# Antibody Fv variants against preprotein translocase subunit TatB

The target is preprotein translocase subunit TatB from Bacillota.

Target sequence: MVDARGCSCPEPVIMIKKALSSKESRYEMMVDSKNALENVTRFVKGEGYDVVVTEENGEYKLVITK

Starting Fv, with heavy (HC) and light (LC) chains each numbered sequentially: VH: QVQLVQSGAEVKKPGASVKVSCKASGYTFTSNDINWMRQAPGQGLEWMGWINPDKGTATYADKFQGRVTFTLDTSISTAYMELSRLRSDDTAVYYCAREDSDTGALDYWGQGTLVTVSS VL: DVVMTQSPLSLPVTLGQPASISCRSSQSVQYHSNGYNLHWYLQKPGQSPQLLIYLVSNRASGVPDRFSGSGSGTDFTLKISRVEAEDVGVYYCMQELHLYDTFGQGTKLEIK

Predicted starting complex, target first:
Amino acid sequence: MVDARGCSCPEPVIMIKKALSSKESRYEMMVDSKNALENVTRFVKGEGYDVVVTEENGEYKLVITK
Amino acid sequence: QVQLVQSGAEVKKPGASVKVSCKASGYTFTSNDINWMRQAPGQGLEWMGWINPDKGTATYADKFQGRVTFTLDTSISTAYMELSRLRSDDTAVYYCAREDSDTGALDYWGQGTLVTVSS
Amino acid sequence: DVVMTQSPLSLPVTLGQPASISCRSSQSVQYHSNGYNLHWYLQKPGQSPQLLIYLVSNRASGVPDRFSGSGSGTDFTLKISRVEAEDVGVYYCMQELHLYDTFGQGTKLEIK
């Protein structure tokens, strides 16, 4: 679980980039802004991952799979 | 004040290994990733990888995968880089640098460690 | 891997004149709609590299305001409005968005 709630750009993208270096098949991440959600989603899709997003109370959970 | 102090110059034979140390001071060692770079004589900077001192996880550039290992001793705020099966084109100055967690920039660098590989 | 291409590789400049260094990435280094993970470093003769500009346009602490950075997309520029003798060295751009960080080849600035 990568928890980037309360983080500002570019930190959420840096955090998920570094998590992906473990080359696992599945990651979970939390962000709390639409900008972070969009930026992380763009990045991980560009790296060849799929993403499923669940939203609750202005927070976003990303399930990132390959 | 943040400071990274590296171990001294080394002379090695082809096929040997070298271990370079990088001692951090002036900040919480586990709060920032340590990156490793090298620079062959008269050449540009080459990124080798990083290590997370909190989790102990490391990433290596493809060129060095299988030959380089990053390790830590958090009790003395020190990062290590070990490069094995040395060859003459591994002759370079090796640098450690602290990565700022907010920006990703390498904001503080060690003084460099010359490793000479000669027969 | 992302290739960072600098031009020129050698830059002789007259003292007091402006200088401009180009850096181009082979892939986008964008982390935000208006933000790019692109940094500049200066290595003065006999010294370790030092951070000069981070995130395209932000000067690091202690860096004079004659240094500025700009760019978007894949094209980035470092400018020195008036070159001083202390500015001699090799300038590197670096991207650190993609899985592997990469440096440009370096631009050697010399006083002619």

All structures here are modeled, so every binding effect is a prediction rather than a measurement.

## Step 1: HC D102K

The starting design has no reliable docking geometry, so HC Asp102 in CDR-H3 has no assignable contacts. With lysine there, the binder is predicted to outperform the start, and D102K becomes the baseline.

HC Lys102 forms a salt bridge with target Glu11. The longer, more flexible side chain may suit this site better than aspartate, so the gain need not come from charge.

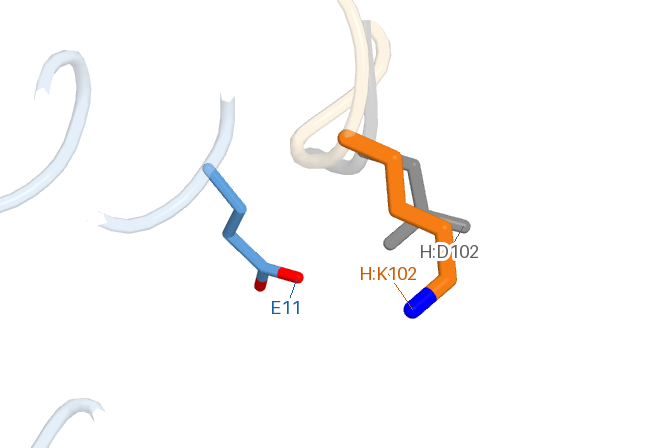
HC D102K with target Glu11, showing the old side chain in gray, the new one in orange and the target in blue. In every panel, a dashed line is a polar contact in that particular model; only those that persist from model to model count as bonds in the text.

## Step 2: HC W50Q

HC Trp50 in CDR-H2 rests against target Lys18. Swapping it for glutamine sharply lowers predicted affinity, and the baseline stands.

The variant has no dependable pose. The broad indole ring probably gives the lysine's hydrocarbon stem a surface that a smaller, polar glutamine cannot supply.

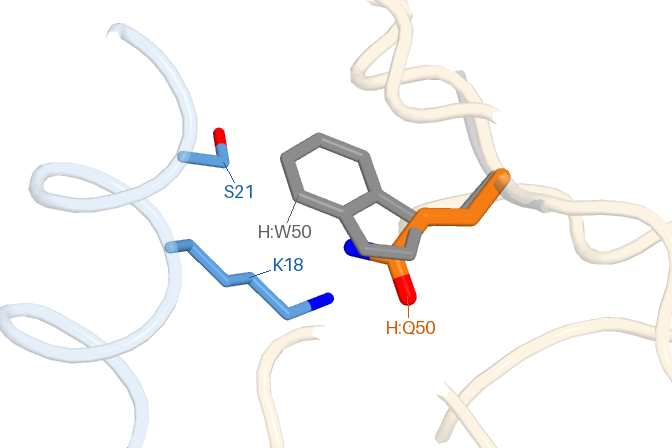
HC W50Q laid onto the earlier design's pose, with target Lys18 and Ser21.

## Step 3: HC W50Q + HC T103I

This step pairs the swap of HC Trp50, which lies against target Lys18, with isoleucine at HC Thr103, a CDR-H3 residue grazing target Pro10 and Ile14. The variant is predicted to bind more weakly than the baseline, and neither swap is kept.

Again the binder cannot be placed reliably. The drop is smaller than with W50Q alone, so isoleucine may compensate in part, but no contacts are available to show how.

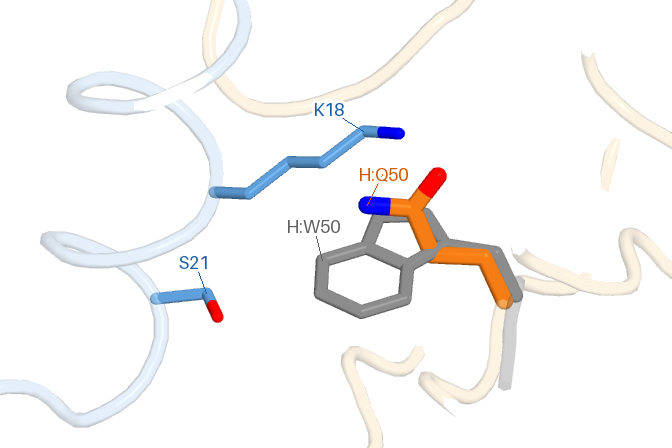
HC W50Q in the double variant, with target Lys18 and Ser21.

## Step 4: LC Y31N

LC Tyr31 in CDR-L1 covers target Cys9, Pro10 and Val13. The asparagine variant is expected to bind far worse and is set aside.

No well-defined pose remains. Asparagine is likely too small and polar to replace an aromatic ring over this nonpolar patch at the start of a target helix.

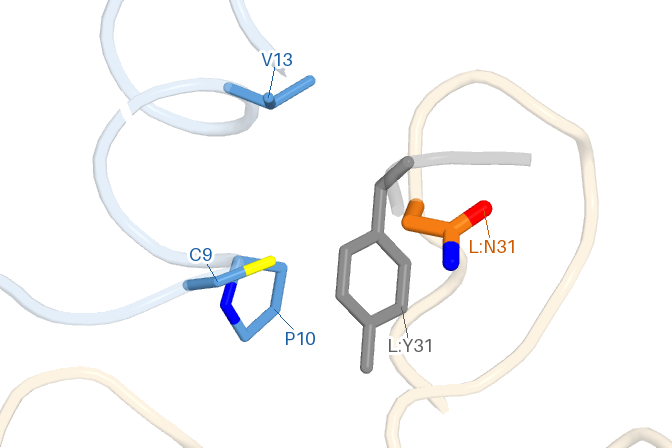
LC Y31N with target Cys9, Pro10 and Val13.

## Step 5: LC E96V

LC Glu96 in CDR-L3 engages target Lys17 through a salt bridge and a backbone hydrogen bond. With valine, the modeled interface is likely better than the baseline's, and E96V is carried forward.

LC Val96 keeps only the backbone bond. LC Leu99 also loses its contact with target Leu20, and LC Tyr100 its hydrogen bond to target Lys23. These losses do not explain the improvement.

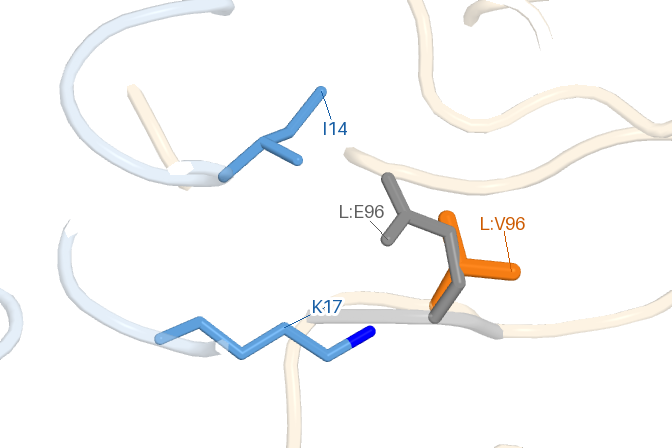
LC E96V with target Ile14 and Lys17.

## Step 6: LC N37L

LC Asn37 in CDR-L1 only brushes target Pro10 and Ile14. With leucine there, the binder is predicted to outperform the baseline by a wide margin, and N37L is retained.

LC Leu37 sits firmly against both residues. Replacing a polar amide with a hydrocarbon of similar size probably improves the fit to this hydrophobic helix face.

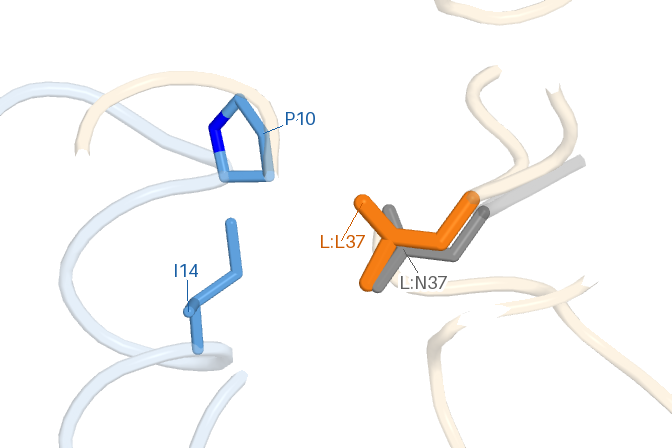
LC N37L with target Pro10 and Ile14.

## Step 7: LC S33E

LC Ser33 in CDR-L1 makes marginal contact with target Arg42. Glutamate leaves predicted affinity near baseline, so serine stays.

LC Glu33 is just as peripheral and forms no salt bridge with the arginine. An opposite charge nearby seems to add little without a stable pairing.

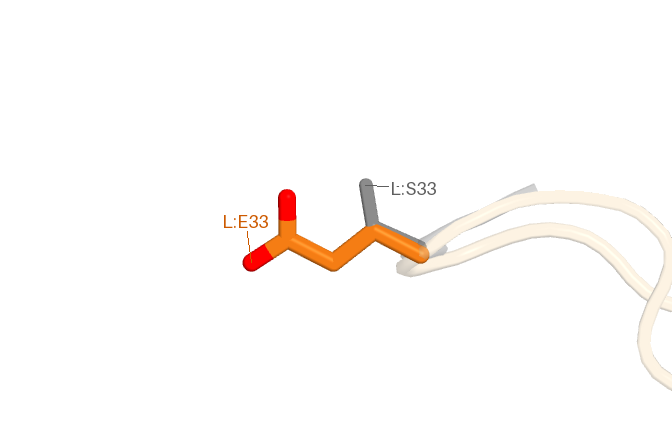
LC S33E, with no target residue close enough to be drawn.

## Step 8: LC D101E

LC Asp101 in CDR-L3 forms a salt bridge with target Lys17. The glutamate variant and the baseline are computed to bind about equally, and aspartate remains.

LC Glu101 preserves the bridge. The flexible lysine can presumably accommodate one extra methylene in its partner.

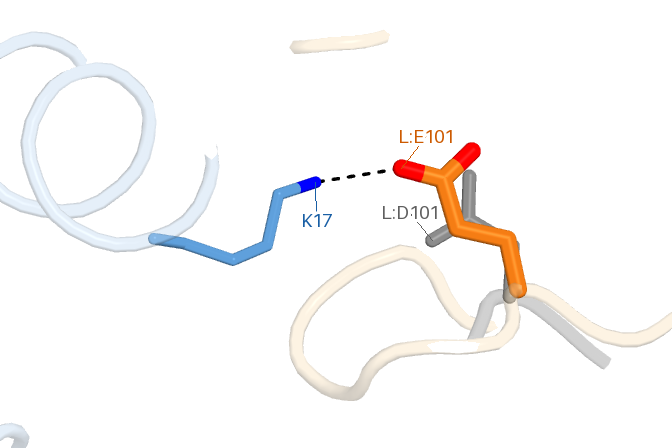
LC D101E with target Lys17.

## Step 9: HC D33Y

HC Asp33 in CDR-H1 makes a salt bridge with target Lys18. The tyrosine variant is expected to bind about as well, leaving the baseline unchanged.

HC Tyr33 lies against the same lysine. Ring packing may roughly repay the lost charge pair.

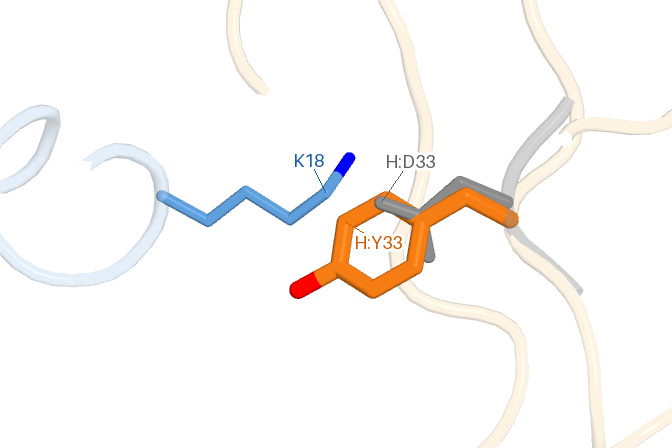
HC D33Y with target Lys18.

## Step 10: HC D33W

Tryptophan now replaces HC Asp33, the salt-bridge partner of target Lys18. The modeled interface is likely on a par with the baseline's, and the swap is not adopted.

HC Trp33 also leans on the lysine. The position appears to accept either an acid or an aromatic, with no benefit from a larger ring.

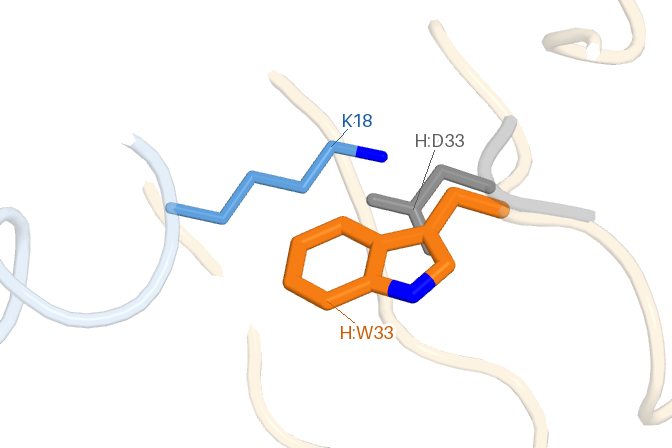
HC D33W with target Lys18.

## Step 11: LC Y100K

In the current baseline, LC Tyr100 in CDR-L3 again hydrogen-bonds to target Lys23. With lysine in its place, the binder is predicted to perform much like the baseline, so tyrosine stays.

LC Lys100 has no persistent target contact. HC Asp33 gains packing against target Lys18 and LC Leu99 against target Glu47, while HC Thr59 and LC Leu99 lose theirs against target Ser21. Either these shifts balance the lost bond or that bond contributes little.

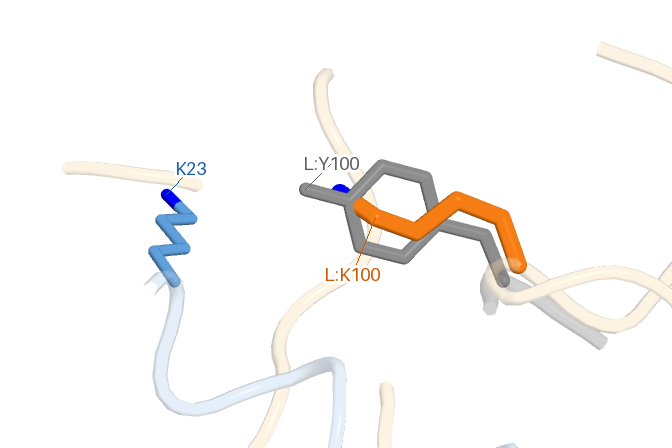
LC Y100K with target Lys23.

## Step 12: LC D101N

This swap neutralizes LC Asp101, which is salt-bridged to target Lys17. Predicted affinity stays around baseline, and the swap is not kept.

LC Asn101 hydrogen-bonds to the lysine instead. Together with D101E, this suggests that a polar partner suffices, charged or not.

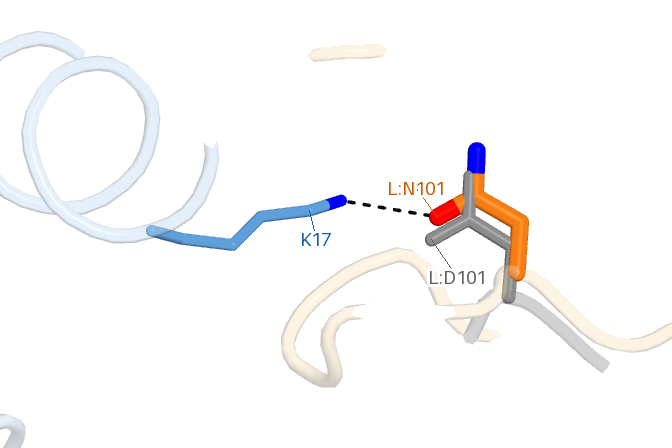
LC D101N with target Lys17.

## Step 13: HC K102Y

In this baseline, HC Lys102 only skims target Pro10, Glu11 and Ile14. The tyrosine variant is predicted to bind more weakly, so lysine remains.

HC Tyr102 hydrogen-bonds to the backbone of target Cys9 and presses against target Cys9 and Pro10. The added contacts do not account for the decline, though fitting a rigid ring here may carry a cost.

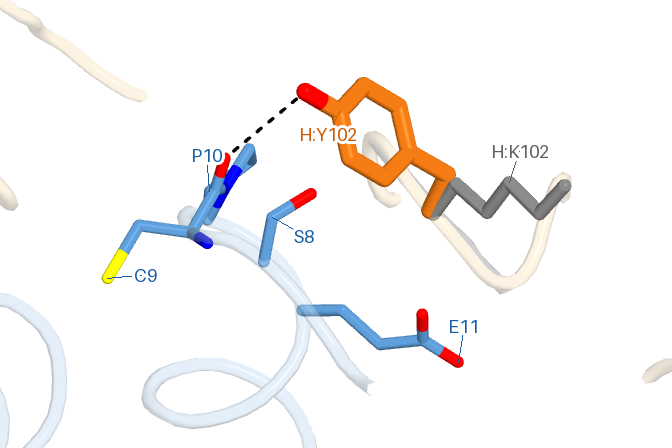
HC K102Y with target Ser8, Cys9, Pro10 and Glu11.

## Step 14: LC L97W

LC Leu97 in CDR-L3 nestles against target Phe43. The tryptophan variant is expected to bind worse than the baseline and is dropped.

LC Trp97 reaches target Val13 as well as Phe43. HC Asp33 gains packing with target Lys18, LC Leu99 with target Glu47, and LC Tyr31 gains a backbone hydrogen bond to target Arg42. However, LC Tyr31 loses its packing with target Val13, and LC Leu37 with target Ile14. The bulky ring probably disturbs hydrophobic contacts worth more than those it adds.

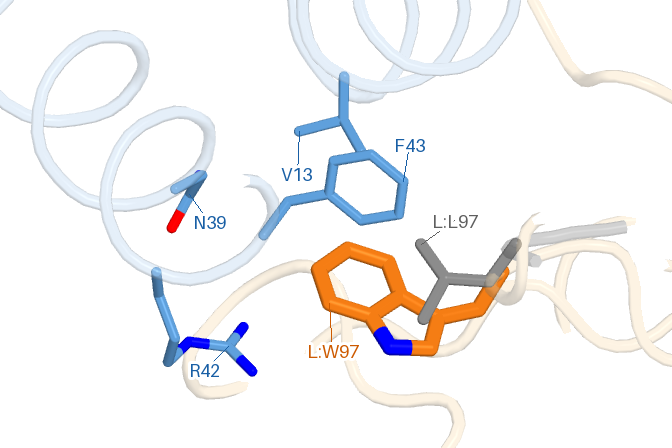
LC L97W with target Val13, Asn39, Arg42 and Phe43.

## Step 15: HC A58P + LC H32S

HC Ala58 in CDR-H2 has no consistent target contact, while LC His32 in CDR-L1 lies against target Asn39. With proline and serine, respectively, the modeled interface is likely better than the baseline's, and both swaps are carried forward.

HC Pro58 still has no lasting contact, and LC Ser32 just grazes target Asn39 and Arg42, so the contacts offer no clear explanation. Proline might stiffen its loop, or serine might relieve crowding, but neither swap is tested alone.

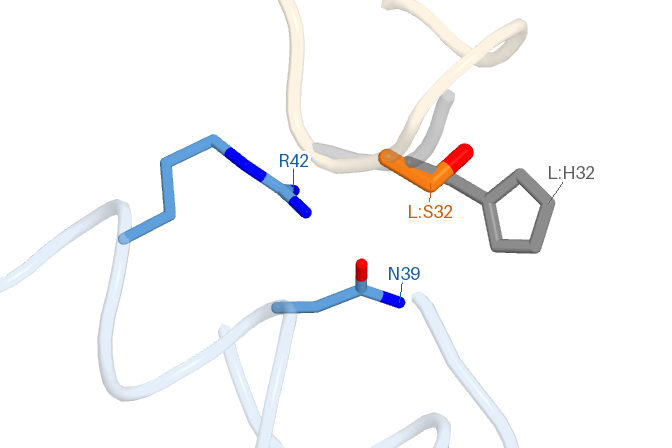
LC H32S with target Asn39 and Arg42.

## Step 16: HC K102E

This swap reverses the charge of HC Lys102, which lightly contacts target Pro10, Glu11 and Ile14. The binder is predicted to perform about like the baseline, and lysine is retained.

HC Glu102 sits near the like-charged target Glu11 without an evident penalty. Charge here seems to matter little in this background, consistent with a site that tolerates long, flexible side chains.

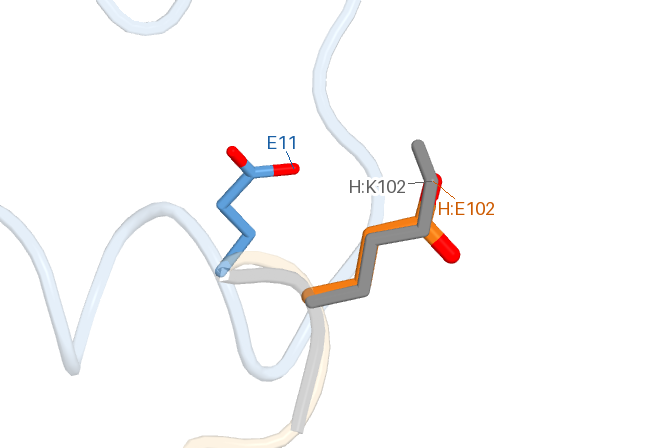
HC K102E with target Glu11.

## HC A58P + HC D102K + LC H32S + LC N37L + LC E96V

The best design in the series combines these swaps. It has a confidently modeled interface and is predicted to bind far better than the start.

Its sequence: VH: QVQLVQSGAEVKKPGASVKVSCKASGYTFTSNDINWMRQAPGQGLEWMGWINPDKGTPTYADKFQGRVTFTLDTSISTAYMELSRLRSDDTAVYYCAREDSKTGALDYWGQGTLVTVSS VL: DVVMTQSPLSLPVTLGQPASISCRSSQSVQYSSNGYLLHWYLQKPGQSPQLLIYLVSNRASGVPDRFSGSGSGTDFTLKISRVEAEDVGVYYCMQVLHLYDTFGQGTKLEIK

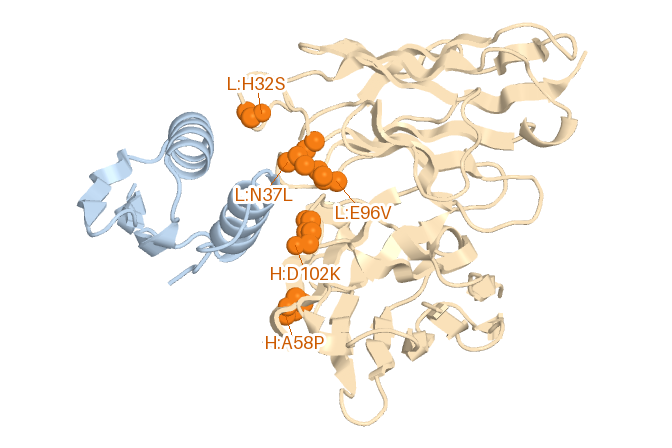
The whole final complex, with the target in pale blue, the binder in pale orange and side chains that differ from the start as orange spheres.

## What the predictions favor against this target

The predictions favor close nonpolar cover of target Cys9, Pro10, Val13 and Ile14, with an aromatic at LC 31 and a leucine at LC 37. LC Leu55 adds contact with target Pro10. They also favor a large aromatic at HC 50, against target Lys17 and Lys18, and a moderately sized hydrophobe at LC 97, against target Phe43.

The other partners of these lysines allow more variety. Target Lys17 takes a backbone bond from LC 96, where valine is preferred to glutamate, and either an acid or an amide at LC 101. Target Lys18 pairs with HC Glu99 and accepts an acid or an aromatic at HC 33. Hydrogen bonds link HC Thr59 to target Ser21, LC His98 to target Glu47 and LC Tyr100 to target Lys23, though the first two are untested and the last appears dispensable. HC Pro58 and LC Ser32 are supported only as a pair.

The predictions disfavor smaller polar replacements for HC Trp50 or LC Tyr31, and bulky rings at LC 97 or HC 102, even when those rings add contacts.